# Reshaping a nanobody against Avd

The starting design was a nanobody modelled against a helical face of Avd, a bacterial diversity-generating retroelement protein.

Target sequence: MPQNEDILTLSYDFLKSLVPILSKFPRDQKFLLADRMQTLTHDILDDFIGAYYTKDKAEKIARLKPANVKLERLRFAVRLSHDLKLLSNQHYGVISRKINEMGGSLGNWLKFLEGKMSSR

Starting nanobody: QVQLVESGGGLVQAGGSLKVSCAASGRPLFIYAVAWFRQAPGKEREFVSGINVVDTTEYADSVKGRFTISRDNTKNTVSLQMDSLKPEDTAVYYCAASKYFARPVRSPDDANYWGQGTQVTVSS

Modelled complex:
Amino acid sequence: MPQNEDILTLSYDFLKSLVPILSKFPRDQKFLLADRMQTLTHDILDDFIGAYYTKDKAEKIARLKPANVKLERLRFAVRLSHDLKLLSNQHYGVISRKINEMGGSLGNWLKFLEGKMSSR
Amino acid sequence: QVQLVESGGGLVQAGGSLKVSCAASGRPLFIYAVAWFRQAPGKEREFVSGINVVDTTEYADSVKGRFTISRDNTKNTVSLQMDSLKPEDTAVYYCAASKYFARPVRSPDDANYWGQGTQVTVSS
Repeated sequence: MPQNEDILTLSYDFLKSLVPILSKFPRDQKFLLADRMQTLTHDILDDFIGAYYTKDKAEKIARLKPANVKLERLRFAVRLSHDLKLLSNQHYGVISRKINEMGGSLGNWLKFLEGKMSSR
Repeated sequence: QVQLVESGGGLVQAGGSLKVSCAASGRPLFIYAVAWFRQAPGKEREFVSGINVVDTTEYADSVKGRFTISRDNTKNTVSLQMDSLKPEDTAVYYCAASKYFARPVRSPDDANYWGQGTQVTVSS
């Protein structure tokens, strides 16, 4: 499969893996972190899907660069959730590793696109 | 963003069956929690059924055992099979999608996107 489709699979599986983890967060004032992680994760995957199906290279880059910022915000939200004891050490490790994999794949994708921008 | 279009509504006799479908364009539905709501004249929208990103389903008590929600990622649709229909099921049925993929869409306030609705009328 194309390298871009690997990032889609990785991100979709990551989103699904969060369901049982985030469903265990308290419903009161701490549920805001779960909602933030959900919207960030959803919007990152949506950015990857949009970039995958767009043919224009400049438009792909424009969709992917904001995803980098969202990934960093997601890292922070995950760390804060762990610091507040909403995530176990094991869940924090697995989630952080998957976010790093997504970030690496995104970085490689952007480098590939920027190396091919010579004509457009 | 995602655009939702309901179809399959119509007139049916009490005790009959009908299937309504929600088709998405612009974005794949499989990254959203999806729910059906309905609104009868003079009433507020009420939750009917929902399905999340890992296919966990929920049903309002009034429709349990009669309605079945399902997702078809190949067709980019979510459908509601409605059996043993009653006159009180008469309503406009709305499809809703939510970015909060890990929790159920049980309130209209949980939904980010709405379709325009499809009329279901059950005659006695």

Numbering is sequential along each chain, not an antibody scheme. The binder's CDR1 lay against target Tyr12 and the stretch from His42 to Ile49, while CDR2 touched Leu15, Lys16 and Val19. CDR3 set Phe101 between two target helices and formed salt bridges from Lys99 to target Asp43 and from Arg103 to target Asp35.

All structures and outcomes here were computed from predictions of the interface, not measured. Each step changed the best design so far, called the reference.

## Step 1: Phe30Trp and Phe101Tyr

Binder Phe30 rested on target Tyr12, and Phe101 sat among target Leu15, Leu18, Val19, Gln38, Thr41 and His42. With both enlarged, the design came out far behind in the prediction. Trp30 moved to target Ile49, Tyr101 hydrogen-bonded to His42 but left Leu18, and the Lys99 salt bridge disappeared. A hydroxyl may suit this largely hydrophobic pocket poorly, though either change could have been responsible.

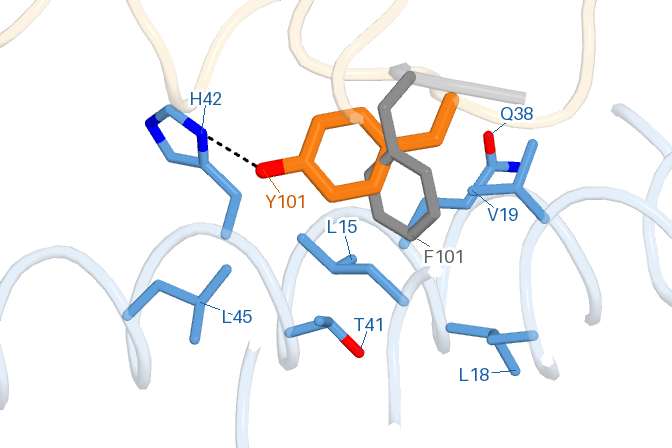
Phe101Tyr among target Leu15, Leu18, Val19 and His42, with the old side chain gray, the new one orange and target residues blue. These views use one predicted model apiece and draw its polar contacts as dashes; the discussion ignores those that don't recur across predictions.

## Step 2: Arg103Gly

Arg103 lay against target Phe31 and paired with Asp35. The glycine variant fell far behind and could not be placed confidently on the target. Removing both the charge and the long side chain probably cost CDR3 an anchor.

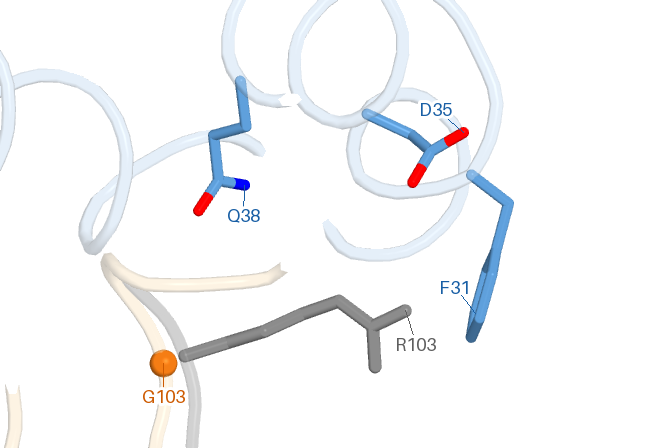
Arg103Gly near target Phe31, Asp35 and Gln38.

## Step 3: Phe101Leu and Arg103Ile

Aliphatic side chains replaced the ring between the helices and the arginine at target Phe31 and Asp35. The prediction put this pair far behind, with no reliable binding orientation. Leucine would fill less of the pocket and isoleucine cannot form a salt bridge, so both may have contributed.

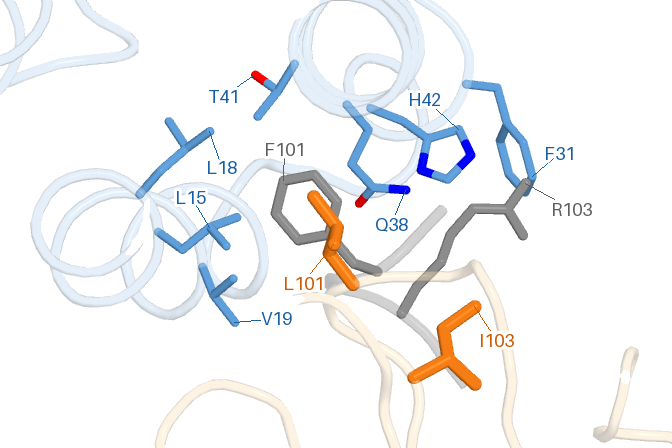
Phe101Leu and Arg103Ile with target Leu15, Leu18, Phe31 and Gln38.

## Step 4: Arg27Ser and Asp110Gly

Arg27 formed a salt bridge with target Asp46 but also lay near the positive Arg63; binder Asp110 had no lasting target contact. This design came out ahead and became the reference. Ser27 hydrogen-bonded to Asp46, and binder Ile31 gained contact with Asp46 while losing its backbone hydrogen bond to His42. Relief of charge repulsion is plausible, but Gly110, still without a steady partner, may have helped indirectly.

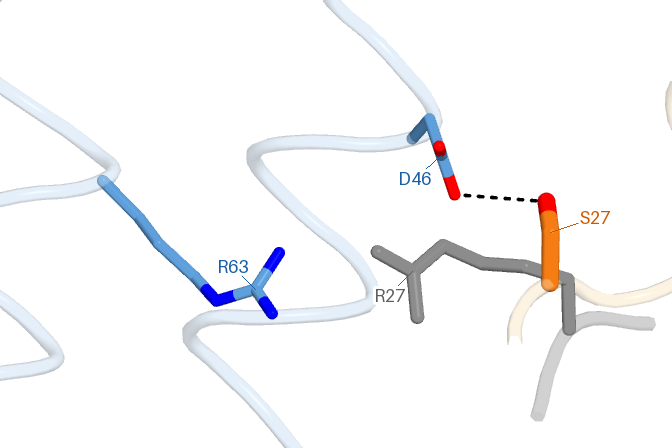
Arg27Ser beside target Asp46 and Arg63.

## Step 5: Phe30Pro and Tyr32Asn

In the new reference, Phe30 touched target Tyr12 and Ile49, and Tyr32 leaned on His42. Replacing both left the design far behind, its position on Avd uncertain. Aromatic surface was removed, and proline may also have distorted CDR1.

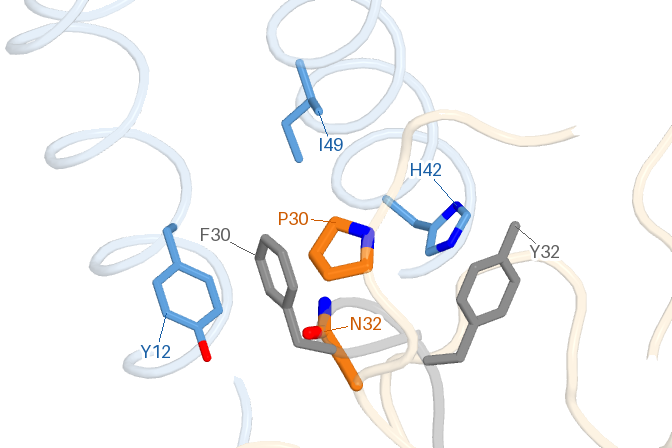
Phe30Pro and Tyr32Asn, laid onto the earlier design's pose, with target Tyr12, His42 and Ile49.

## Step 6: Ile31Thr, Val54Asp, Tyr100Val and Ala102Val

These changes spanned all three loops. Ile31 touched target His42, Leu45 and Asp46; Val54 touched Lys16 and Val19; Tyr100 covered Asp35, Gln38 and Thr39; and Ala102 met Val19 and Gln38. The variant landed far behind, and no dependable complex emerged. Added polarity at hydrophobic contacts may have hurt, but no single change could be blamed.

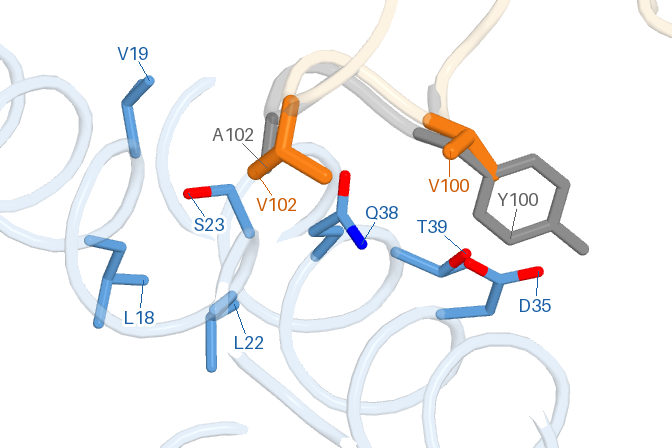
Ala102Val and Tyr100Val near target Val19, Asp35, Gln38 and Thr39.

## Step 7: Pro104Val

Pro104, in CDR3, had no steady contact with the target. Valine came out ahead in the prediction and was carried forward. It made no steady contact either, so the contacts did not explain the gain; freeing the backbone beside Arg103 is one possibility.

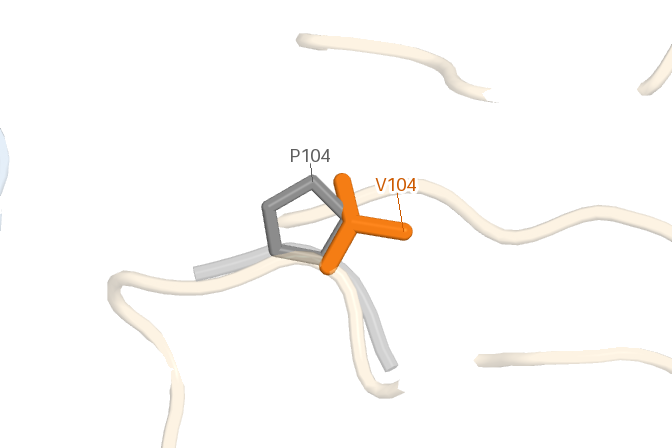
Pro104Val, with no target residue close enough to be drawn.

## Step 8: Phe101Ile

This step changed only the ring wedged among target Leu15, Leu18, Val19, Gln38, Thr41 and His42. The design dropped far behind. Ile101 kept the backbone hydrogen bond to Gln38 but reached neither Leu18 nor Val19, and binder Phe30 lost target Tyr12. Hydrophobicity alone was apparently insufficient without the ring's reach and shape.

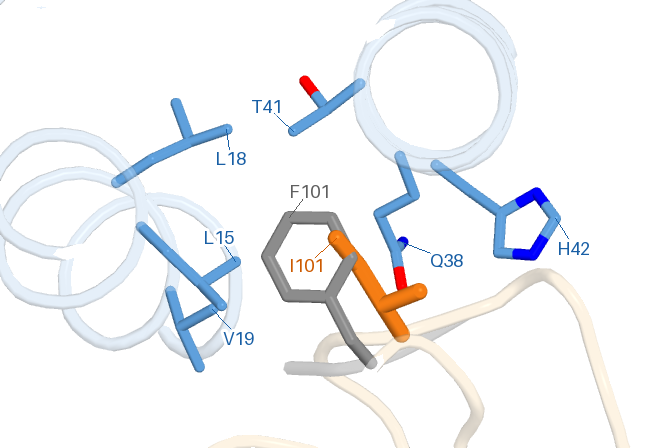
Phe101Ile among target Leu15, Leu18, Val19 and Gln38.

## Step 9: Ala102Leu and Arg103His

Ala102 touched target Val19 and hydrogen-bonded through its backbone to Gln38, while Arg103 engaged Phe31 and Asp35. Together, the replacements came out far behind. Leu102 added target Leu22, but His103 held no steady contact and binder Phe101 lost Leu18. Losing the arginine was a likely cause, as in step 2, although leucine may also have displaced the loop.

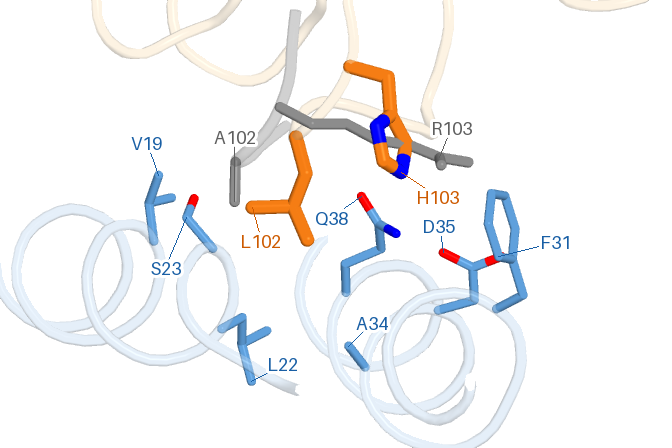
Ala102Leu and Arg103His near target Val19, Leu22, Phe31 and Asp35.

## Step 10: Ser27Pro, Phe30Leu, Tyr32His and Ala102Met

Ser27 hydrogen-bonded to target Asp46, Phe30 spanned Tyr12 and Ile49, Tyr32 met His42, and Ala102 met Val19 and Gln38. The prediction placed the combination far behind. Pro27 traded the hydrogen bond for contact with Ile49, Leu30 kept only Tyr12, and His32 lost its partner. Met102 reached target Leu22, but the Lys99 salt bridge went. The scattered losses probably outweighed the additions.

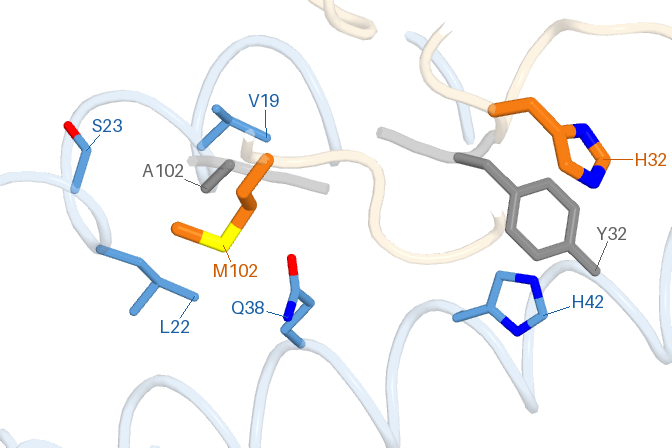
Ala102Met and Tyr32His with target Val19, Leu22, Gln38 and His42.

## Step 11: Tyr32Trp and Tyr100Lys

Tyr32 rested on target His42, and Tyr100 on Asp35, Gln38 and Thr39. This variant came out about level, and the reference stayed. Trp32 still met His42, though binder Phe101 no longer did. Lys100 formed a salt bridge with Asp35 but left Gln38 and Thr39, so charge pairing may have offset lost packing.

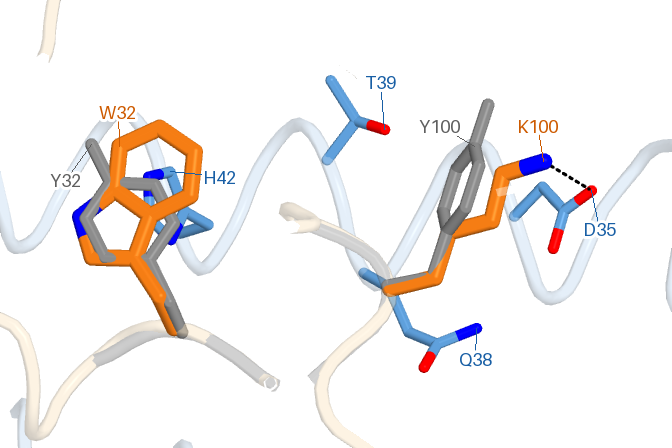
Tyr100Lys and Tyr32Trp beside target Asp35, Gln38, Thr39 and His42.

## Step 12: Ile31Gln

Ile31 nestled against target His42, Leu45, Asp46 and Ile49, with a backbone hydrogen bond to His42. Glutamine sent the design far behind, and its placement became unreliable. A flexible, polar amide was probably a poor match for Leu45 and Ile49.

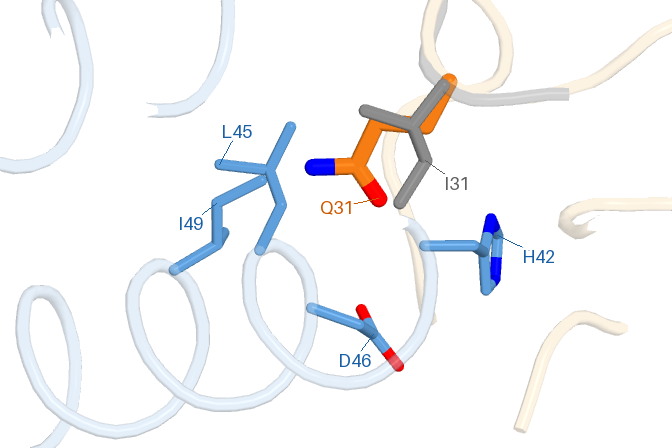
Ile31Gln, laid onto the earlier design's pose, with target His42, Leu45, Asp46 and Ile49.

## Step 13: Ser27Lys and Phe101Tyr

Ser27 hydrogen-bonded to target Asp46, and Phe101 filled the pocket reaching to Leu18. The pair finished far behind in the prediction. Lys27 made a salt bridge with Asp46, and Tyr101 hydrogen-bonded to the backbone of target Leu15 but lost Leu18 and His42. The repeated loss of Leu18 suggested that tyrosine sat differently, although neither step tested it alone.

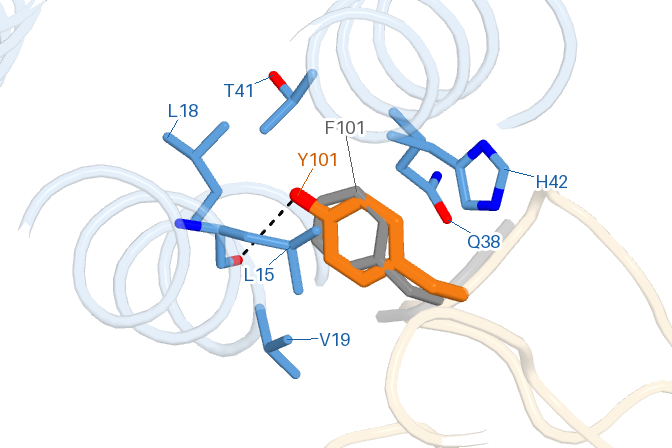
Phe101Tyr among target Leu15, Leu18, Val19 and His42.

## Step 14: Ile31Thr

The isoleucine against target His42, Leu45, Asp46 and Ile49 became a smaller branched residue. It came out behind, though less severely than glutamine. Thr31 hydrogen-bonded to His42 and touched Leu45 but lost Asp46 and Ile49. Its branching probably preserved part of the fit, with too little hydrophobic surface for the rest.

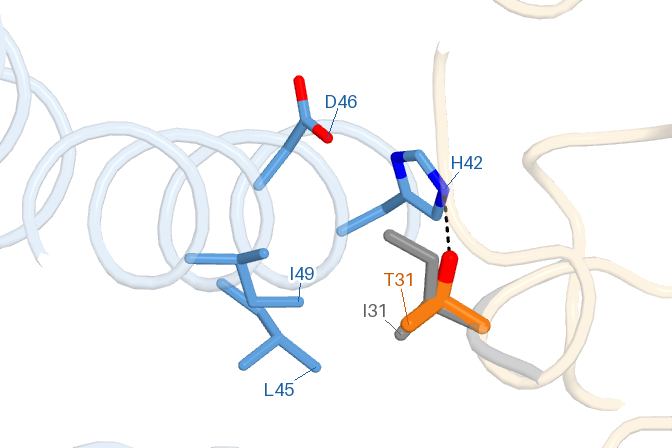
Ile31Thr against target His42, Leu45, Asp46 and Ile49.

## Step 15: Tyr32Phe, Val105Ile, Arg106Ser and Asn112His

Tyr32 touched target His42, whereas the three CDR3 residues had no steady target partners. The prediction put this design ahead, making it the reference. Phe32 stayed on His42, binder Phe101 lost that contact, and His112 only grazed target Thr39. Ile105 and Ser106 formed no lasting contacts. The tyrosine hydroxyl seemed dispensable, but the contacts did not reveal which change helped.

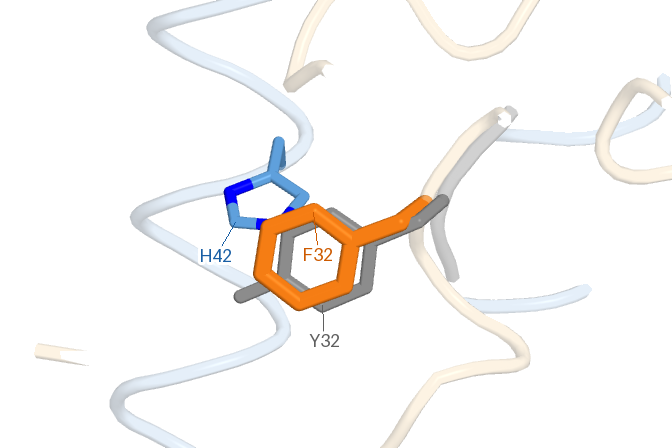
Tyr32Phe beside target His42.

## The final design

The best design overall carried Arg27Ser, Tyr32Phe, Pro104Val, Val105Ile, Arg106Ser, Asp110Gly and Asn112His. It came out far ahead of the start, with a confidently predicted interface.

Final nanobody: QVQLVESGGGLVQAGGSLKVSCAASGSPLFIFAVAWFRQAPGKEREFVSGINVVDTTEYADSVKGRFTISRDNTKNTVSLQMDSLKPEDTAVYYCAASKYFARVISSPDGAHYWGQGTQVTVSS

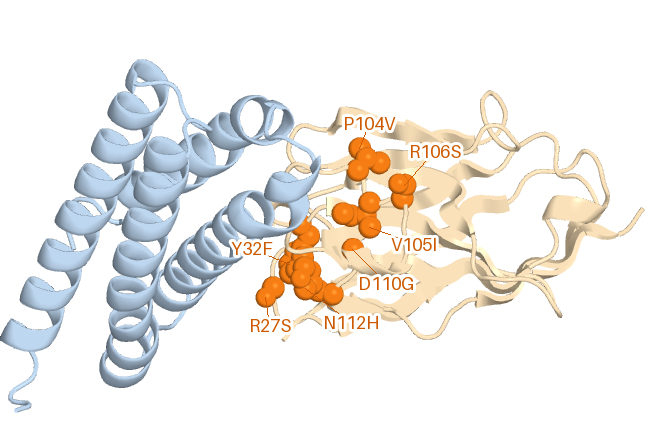
The final complex, with the target pale blue, the binder pale orange and side chains that differ from the start as orange spheres.

## What Avd wants from a binder

The predictions favor keeping three binder anchors: phenylalanine at 101, reaching target Leu18 and Val19; arginine at 103, against Phe31 and Asp35; and isoleucine at 31, on Leu45 and Ile49. Single changes supported each. The best design also retained the Lys99 salt bridge to target Asp43 and the backbone hydrogen bonds from 101 and 102 to Gln38.

Evidence from combined changes is weaker, but favors phenylalanine at 30, a six-membered aromatic ring or tryptophan at 32, alanine at 102 and a small, neutral hydrogen-bonding residue at 27. Position 100 appears to accept tyrosine or lysine. Valine beat proline at 104, so CDR3 positions outside the contact surface are worth exploring.

The predictions argue against polar residues at 31, smaller or hydroxyl-bearing side chains at 101, and removing the arginine at 103. New hydrogen bonds or salt bridges did not rescue designs that gave up the hydrophobic fit at these anchors.